Stepwise substitutions in a minibinder for a SocA-like Panacea domain protein

The target is an antitoxin SocA-like Panacea domain-containing protein from Bacteria, with the sequence: MLINHNREKLLNAIIYFSKNTKYCGITKLCKLLYYFDFMHFRETGRSVTGLDYFAWDFGPVPQELYFELKNPSQELKDYIRKAADSEGSFEKLIPQKKFDDKHFSKKELKILQEVVYIFKDAKTKEMTEASHLPNHPWDKTIKGKGEKKRIDYLLAIDNTEKSLNIEEAKERMKEREEIIKAFNG
The binder is a 64-residue minibinder, and the first template is: MSPEEIYDYLEEQIFYDGSIISSNLSEEESKKRIAKLLNAIVIVKGFSEEEKKESEKIIEEILQ
Every structure and every binding effect described here is inferred by computation, and none has been observed in an experiment.

The first step makes two substitutions, Y16V + K45F. The pair is predicted to impair binding severely, and the template stays as it is. In the template, Y16 on helix 1 packs against the target's R46 and R176, while K45 on helix 3 lies along the target's E175 and forms a salt bridge with it. The model finds no reliable placement for the variant, so its new contacts cannot be read. One likely factor is that phenylalanine has no charge with which to answer E175, but the shared test cannot separate the two changes.

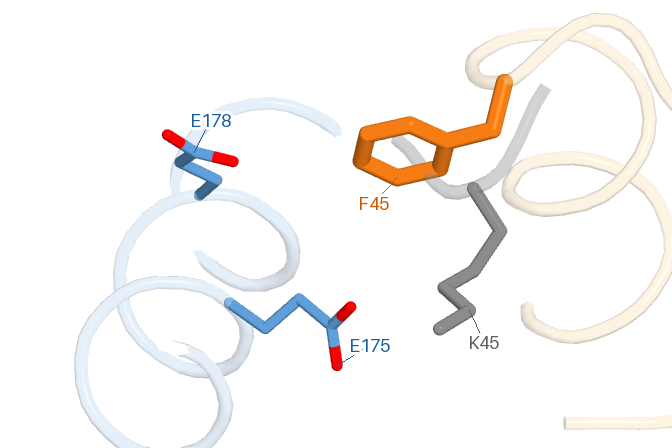
Close-up of K45F laid onto the earlier design's pose, with the old side chain gray, the new one orange and the target's E175 and E178 blue. Dashes in these pictures mark polar contacts in a single prediction; the text counts only contacts that most of the models share.

The next step tries K36E + L37M, two neighbors on helix 3. By the model, this variant is far less likely to bind, and neither substitution is kept. K36 packs on the target's F183 and its side chain hydrogen-bonds to the backbone of that same residue; L37 also rests on F183. No trustworthy pose emerges for the variant. Replacing a positive side chain with a negative one at 36 is the more drastic change and may matter most, though this is not isolated.

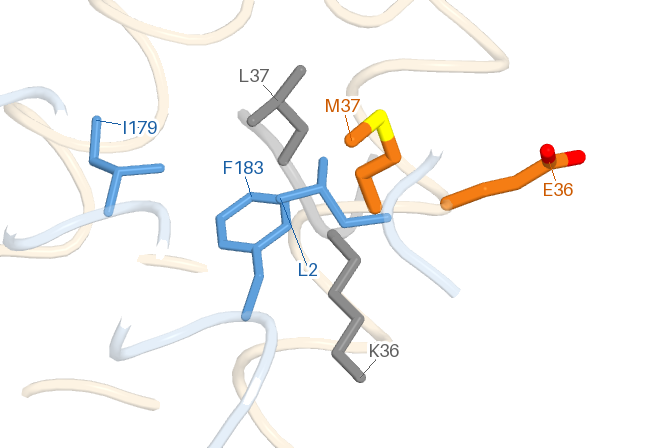
Close-up of L37M and K36E, with the target's L2, I179 and F183.

I6L is a single substitution on helix 1. It is computed to be favorable, a plain gain, and L6 enters the template. Neither the old isoleucine nor the new leucine has a steady contact with the target, so the effect is indirect. Elsewhere, the binder's D17 gives up its packing on the target's L2 and forms a salt bridge with the target's R176, and S23 gains hydrogen bonds to the target's E8 through both backbone and side chain. A change of side-chain shape within the binder may allow these shifts, but the contacts do not show how.

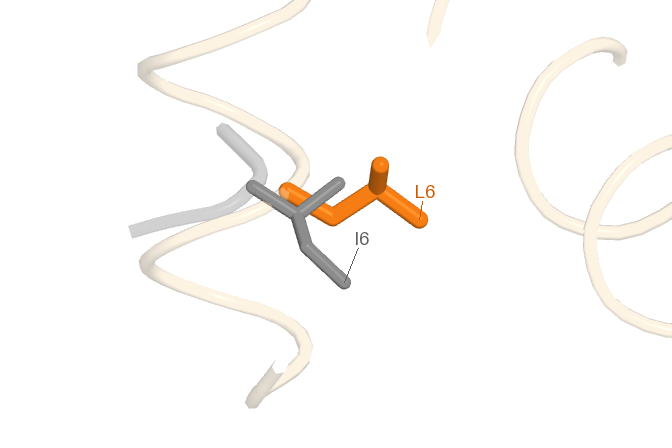
Close-up of I6L, where no target residue is close enough to be drawn.

S2T + G18E comes next. The pair is predicted to impair binding, plainly but not drastically, and the template keeps S2 and G18. Position 2 touches nothing steadily in either form. G18, at the start of helix 2, pairs backbone to backbone with the target's H5. E18 instead packs on the target's H5 and N6, and its side chain hydrogen-bonds to the backbone of R7, while its negative charge sits near that of the target's E8. D17 packs on L2 again, but S19 loses its packing on the target's I3 and S23 its backbone hydrogen bond to E8. These mixed changes do not settle the cause.

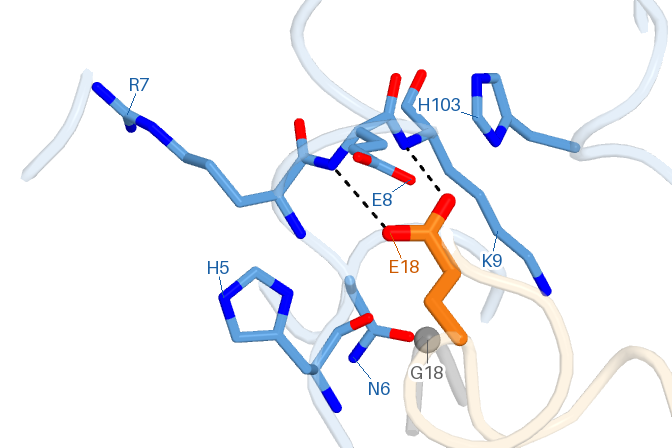
Close-up of G18E, with the target's H5, N6, R7, E8, K9 and H103.

G18E is then paired with a different partner, in G18E + E51Q. The variant is more likely to bind, by the model, and both substitutions are carried forward. E18 now pairs backbone to backbone with the target's I3 and packs on H5, still close to the like charge of E8. Position 51, on helix 4, has no steady contact before or after. Y9 moves its packing from the target's E175 to R172, and Y16 reaches L2 and N4; in exchange, D17 loses its salt bridge with R176 and S19 its packing on I3. Glutamate can cover H5 in a way that glycine, with no side chain, cannot. That was equally true alongside S2T, so it cannot be the whole explanation.

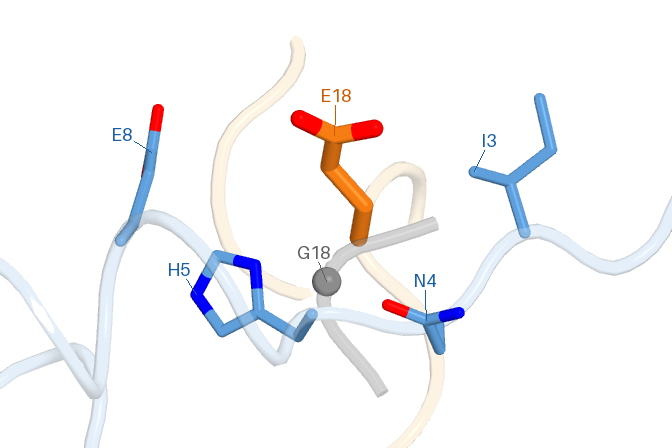
Close-up of G18E, with the target's I3, N4, H5 and E8.

P3K + I20L changes one residue near the start of helix 1 and one on helix 2. The combination is computed to be unfavorable, by a plain margin, and is set aside. K3, like P3, meets nothing steadily. L20 gains packing on the target's L2, where I20 had no steady contact. Meanwhile, Y16 loses its backbone pairing with the target's H5, and S22 loses a hydrogen bond to the same residue. The lost polar contacts may outweigh the small greasy one gained.

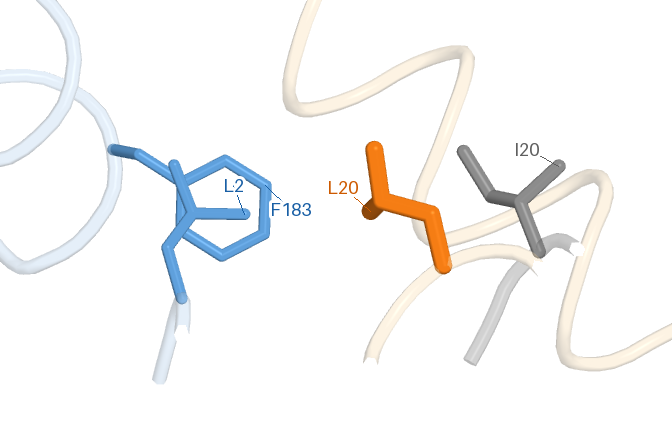
Close-up of I20L, with the target's L2 and F183.

The following step is Y9W + K36R. Binding is predicted to be greatly impaired, so Y9 and K36 remain. Y9 packs on the target's R172 and hydrogen-bonds to E175; W9 does neither and lies against I179. R36 keeps both of the lysine's contacts with F183, the packing and the side-chain bond to its backbone. The binder also gains polar contacts with the target at Q13, D17 and E18, but Y16 no longer packs on L2, and I21 and S22 let go of H5. The bulkier tryptophan is the likelier source of trouble, since R36 preserves its contacts, but the test does not prove it.

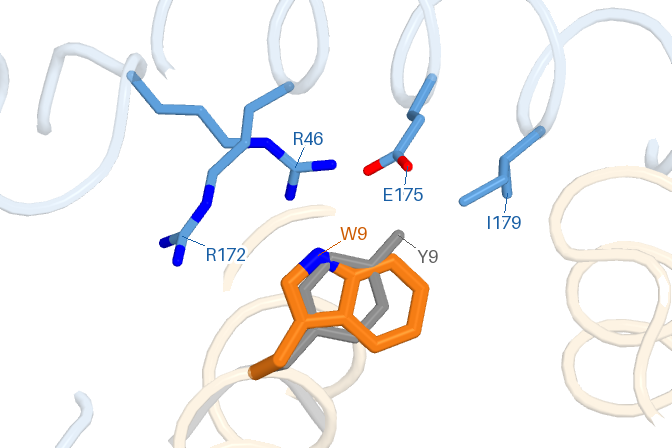
Close-up of Y9W, with the target's R46, R172, E175 and I179.

Q13E is tried alone, on helix 1. By the model, the variant is far less likely to bind, and Q13 stays. In the template, Q13 makes only glancing contact with the target's R46, R176 and I179. E13 does form a salt bridge, but with the target's K70, and the binder as a whole adopts a different pose. That new charge pairing probably does not repay what is lost by leaving the original site.

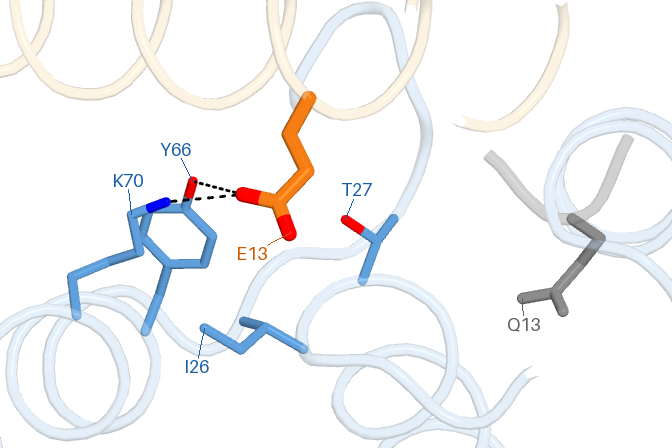
Close-up of Q13E, with the old binder laid onto the new pose and the target's I26, T27, Y66 and K70.

D17R + E18K + I41L alters the loop after helix 1, the start of helix 2 and helix 3. The trio is computed to be strongly unfavorable, and none of it is adopted. D17 packs on the target's L2; E18 pairs its backbone with I3 and packs on H5; I41 packs on I179. The model offers no dependable pose for the variant. Positive charge at 17 would probably suit the nearby R176 poorly, but three simultaneous changes leave the blame unassigned.

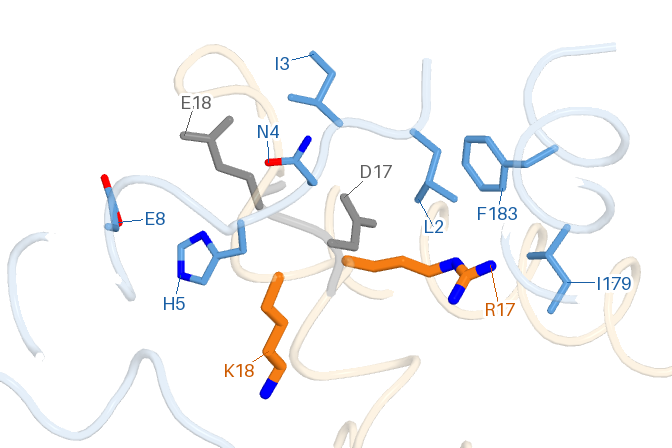
Close-up of D17R and E18K laid onto the earlier design's pose, with the target's L2, I3, N4, H5, E8, I179 and F183.

E11P + E12R + R33A is another triple substitution. A large loss of binding is predicted, and the template is unchanged. E11 packs on the target's S105 and K106, with its side chain hydrogen-bonded to the backbone of K106. E12 only skims H40, T44, R46 and R176. R33, on helix 3, packs on F183 and bonds through its side chain to the backbone of M1. No confident placement is available for the variant. Proline tends to break helices, and here it falls within helix 1, which may be enough to upset the fold.

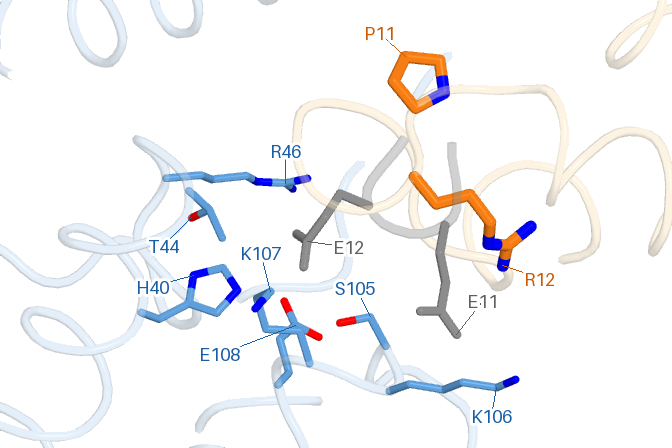
Close-up of E12R and E11P, with the target's H40, T44, R46, S105, K106, K107 and E108.

Y7L tests a single position on helix 1. It is predicted to impair binding by a wide margin, so Y7 is retained. The tyrosine has only a light contact with the target's K106, and L7 has no steady one. The pose also shifts: Y9 loses its packing on R172, and Y16 loses both its packing on L2 and its backbone pairing with H5. Leucine lacks tyrosine's hydroxyl and aromatic ring, yet the contact at 7 is so slight that the wider shift probably accounts for more of the loss.

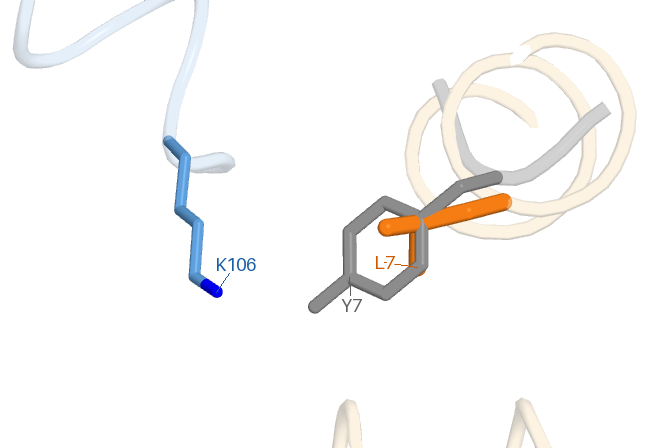
Close-up of Y7L, with the target's K106.

E11R + E18R puts two arginines where glutamates stood. The variant is much less likely to bind, by the model, and both glutamates stay. E11 holds the target's S105 and K106, and E18 packs on H5 while its backbone pairs with I3. Once more, the variant has no pose that can be relied on. An arginine at 11 would bring positive charge toward the already positive K106, a plausible cost, although the contribution of E18R is unknown.

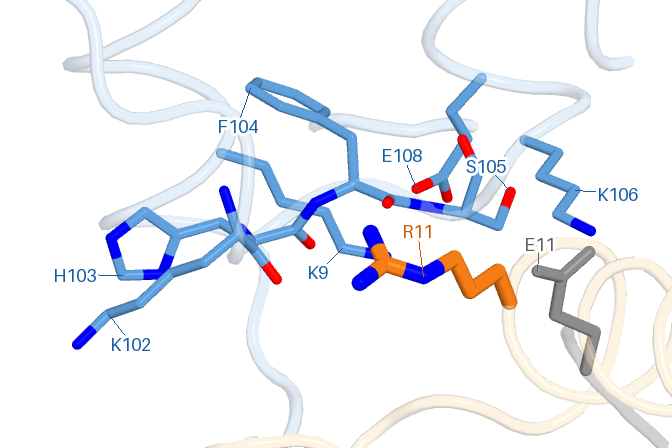
Close-up of E11R laid onto the earlier design's pose, with the target's K9, K102, H103, F104, S105, K106 and E108.

Y16F + K36D + I41L touches helix 1 once and helix 3 twice. Together the three are computed to be highly unfavorable, and the template does not change. Y16 packs on the target's L2, N4, R176 and I180 and pairs its backbone with H5; F16 packs only on R46. D36 still lies against F183 but loses the hydrogen bond to its backbone, while L41 keeps its packing on I179. I43 gains A182, but Y9, E11 and E18 each drop a contact. Aspartate is shorter than lysine and oppositely charged, which may explain the bond lost at 36. How the total loss divides is not known.

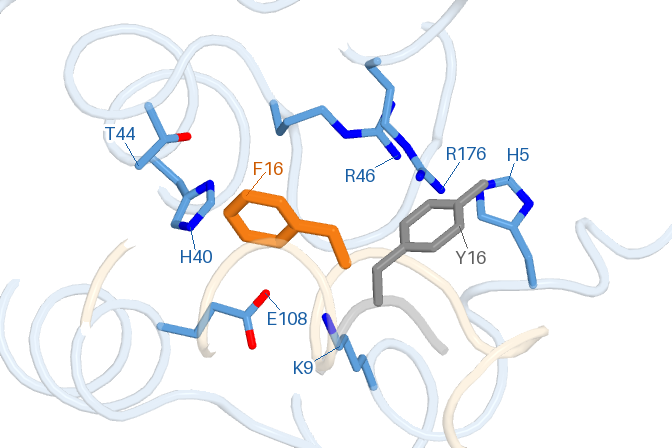
Close-up of Y16F, with the target's H5, K9, H40, T44, R46, E108 and R176.

F15M + A40H pairs a helix 1 change with a helix 3 change. It is predicted to impair binding heavily, and neither is retained. F15 packs on the target's H103, F104 and S105, and its backbone hydrogen-bonds to K9. A40 is a small residue resting on A182 and F183. The variant's pose is too uncertain to interpret. Histidine is much larger than alanine and may crowd that contact, though losing the aromatic ring at 15 could hurt as well.

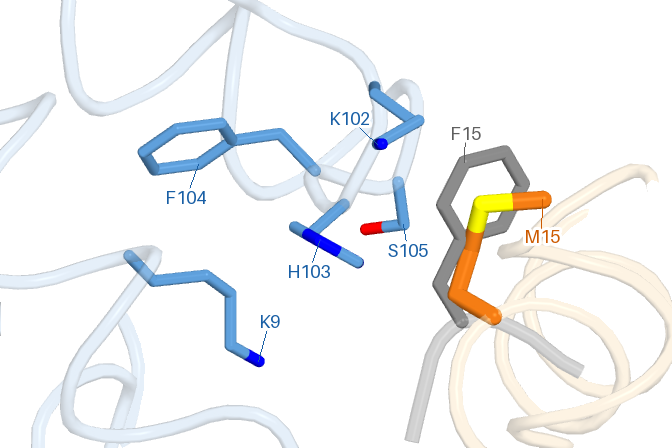
Close-up of F15M, with the target's K9, K102, H103, F104 and S105.

Q13E returns in company, as Q13E + S30R + I34V. This variant is more likely to bind, by the model, a plain improvement, and all three substitutions join the template. E13 forms salt bridges with the target's R46 and R176 and packs on I179, where Q13 had made only passing contact. R30 and V34, both on helix 3, have no steady contact with the target, and neither did the residues they replace. The negative charge between two arginines is a sensible source of the gain. Still, Q13E alone led to another pose, so its partners may help to keep the binder in place; the contacts do not say how.

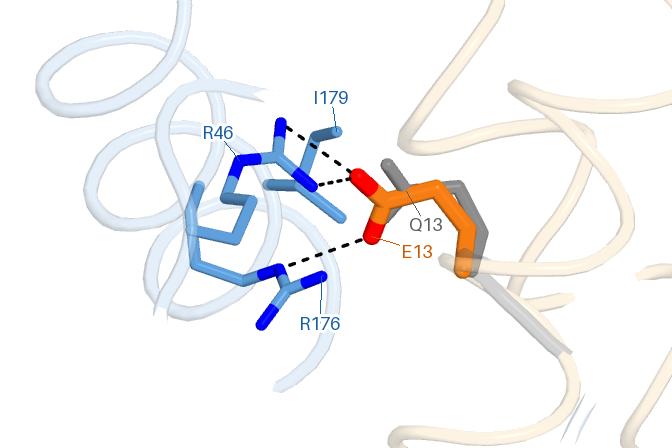
Close-up of Q13E, with the target's R46, R176 and I179.

R33M is a lone substitution on helix 3. Binding is predicted to suffer greatly, and R33 stays. M33 still packs on the target's F183, but the side-chain hydrogen bond to the backbone of M1 is gone. Farther away, Y9 loses its bond to E175, E13 its packing on I179, and F15 its backbone bond to K9. Methionine can supply the greasy contact but not the polar one, which is probably where the damage starts.

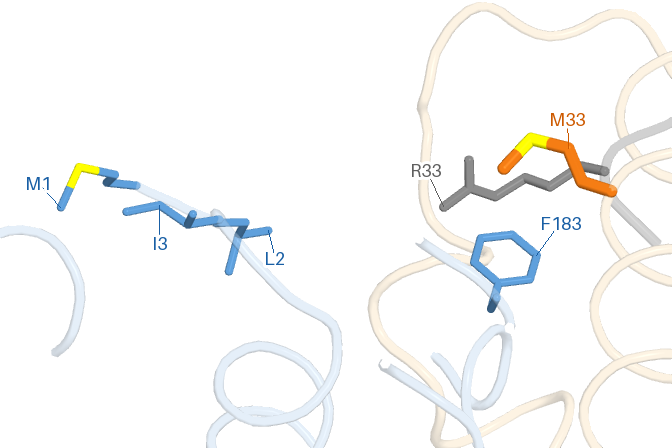
Close-up of R33M, with the target's M1, L2, I3 and F183.

F15Y + Y16R changes two adjacent residues on helix 1. The pair is computed to be very unfavorable, and the template is left alone. Y15 keeps the packing on H103, F104 and S105 and the backbone bond to K9, but not the one to H5. R16 packs on the target's R46 and R176, and its side chain bonds to the backbone of S47. E13, E18 and I21 each lose a contact with the target. Placing an arginine beside two others invites repulsion, a likely reason for the loss, though F15Y is not tested separately.

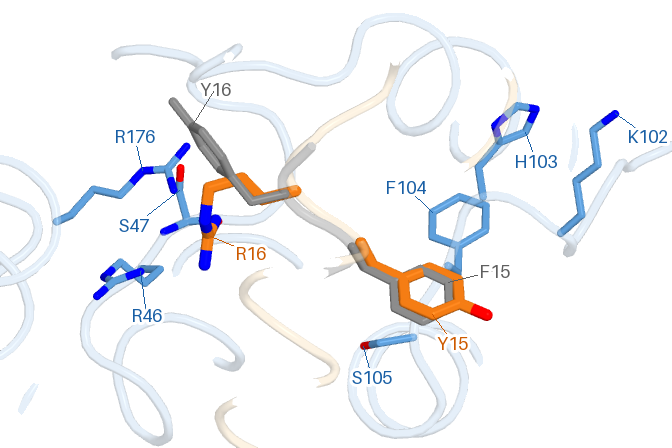
Close-up of Y16R and F15Y, with the target's R46, S47, K102, H103, F104, S105 and R176.

The template that gained Q13E + S30R + I34V is therefore the overall best. It also carries I6L, G18E and E51Q, and by the model it is far more likely to bind than the starting design. Its sequence is: MSPEELYDYLEEEIFYDESIISSNLSEEERKKRVAKLLNAIVIVKGFSEEQKKESEKIIEEILQ

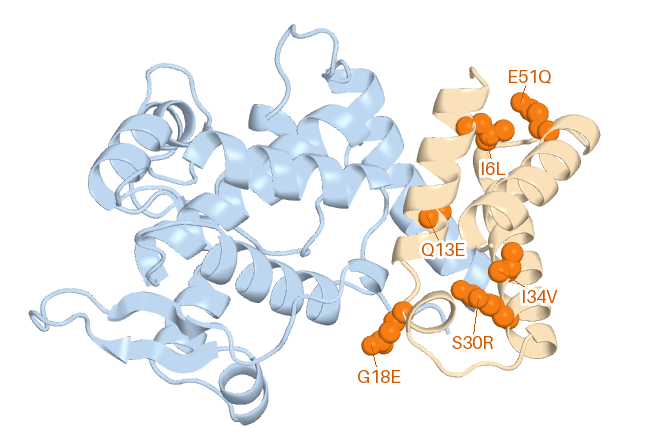
The whole final complex, with the target pale blue, the binder pale orange and the side chains that differ from the start shown as orange spheres.

The predictions favor a binder that lays helix 1 and helix 3 on this target and matches its charges closely. On helix 1, Y7 and R33's partner helix face are sensitive: Y7L fails in the model on its own, as does R33M on helix 3, where an arginine that both packs on F183 and bonds to the backbone of M1 is favored. Y9 and Y16 are best left as tyrosines, since W at 9 and V, F or R at 16 all accompany large predicted losses, though always with other changes. F15 offers an aromatic face to H103, F104 and S105, and neither M nor Y is shown to replace it.

Charge needs the same care. A glutamate at 13 suits the target's R46 and R176, but only with S30R and I34V present. Glutamate at 11 suits the area around K106, and lysine at 45 suits E175. At 18, glutamate is accepted with E51Q but not with S2T, and the variants with K or R there fare badly in mixed tests. At 36, lysine is the safest choice: E, D and even R all appear in variants with large predicted losses. Near A182 and F183, a small residue at 40 and a greasy one at 37 fit the modelled contacts. What to avoid, then, is positive charge beside the target's arginines and lysines, proline within helix 1, and the assumption that a good local contact is enough if the whole binder moves.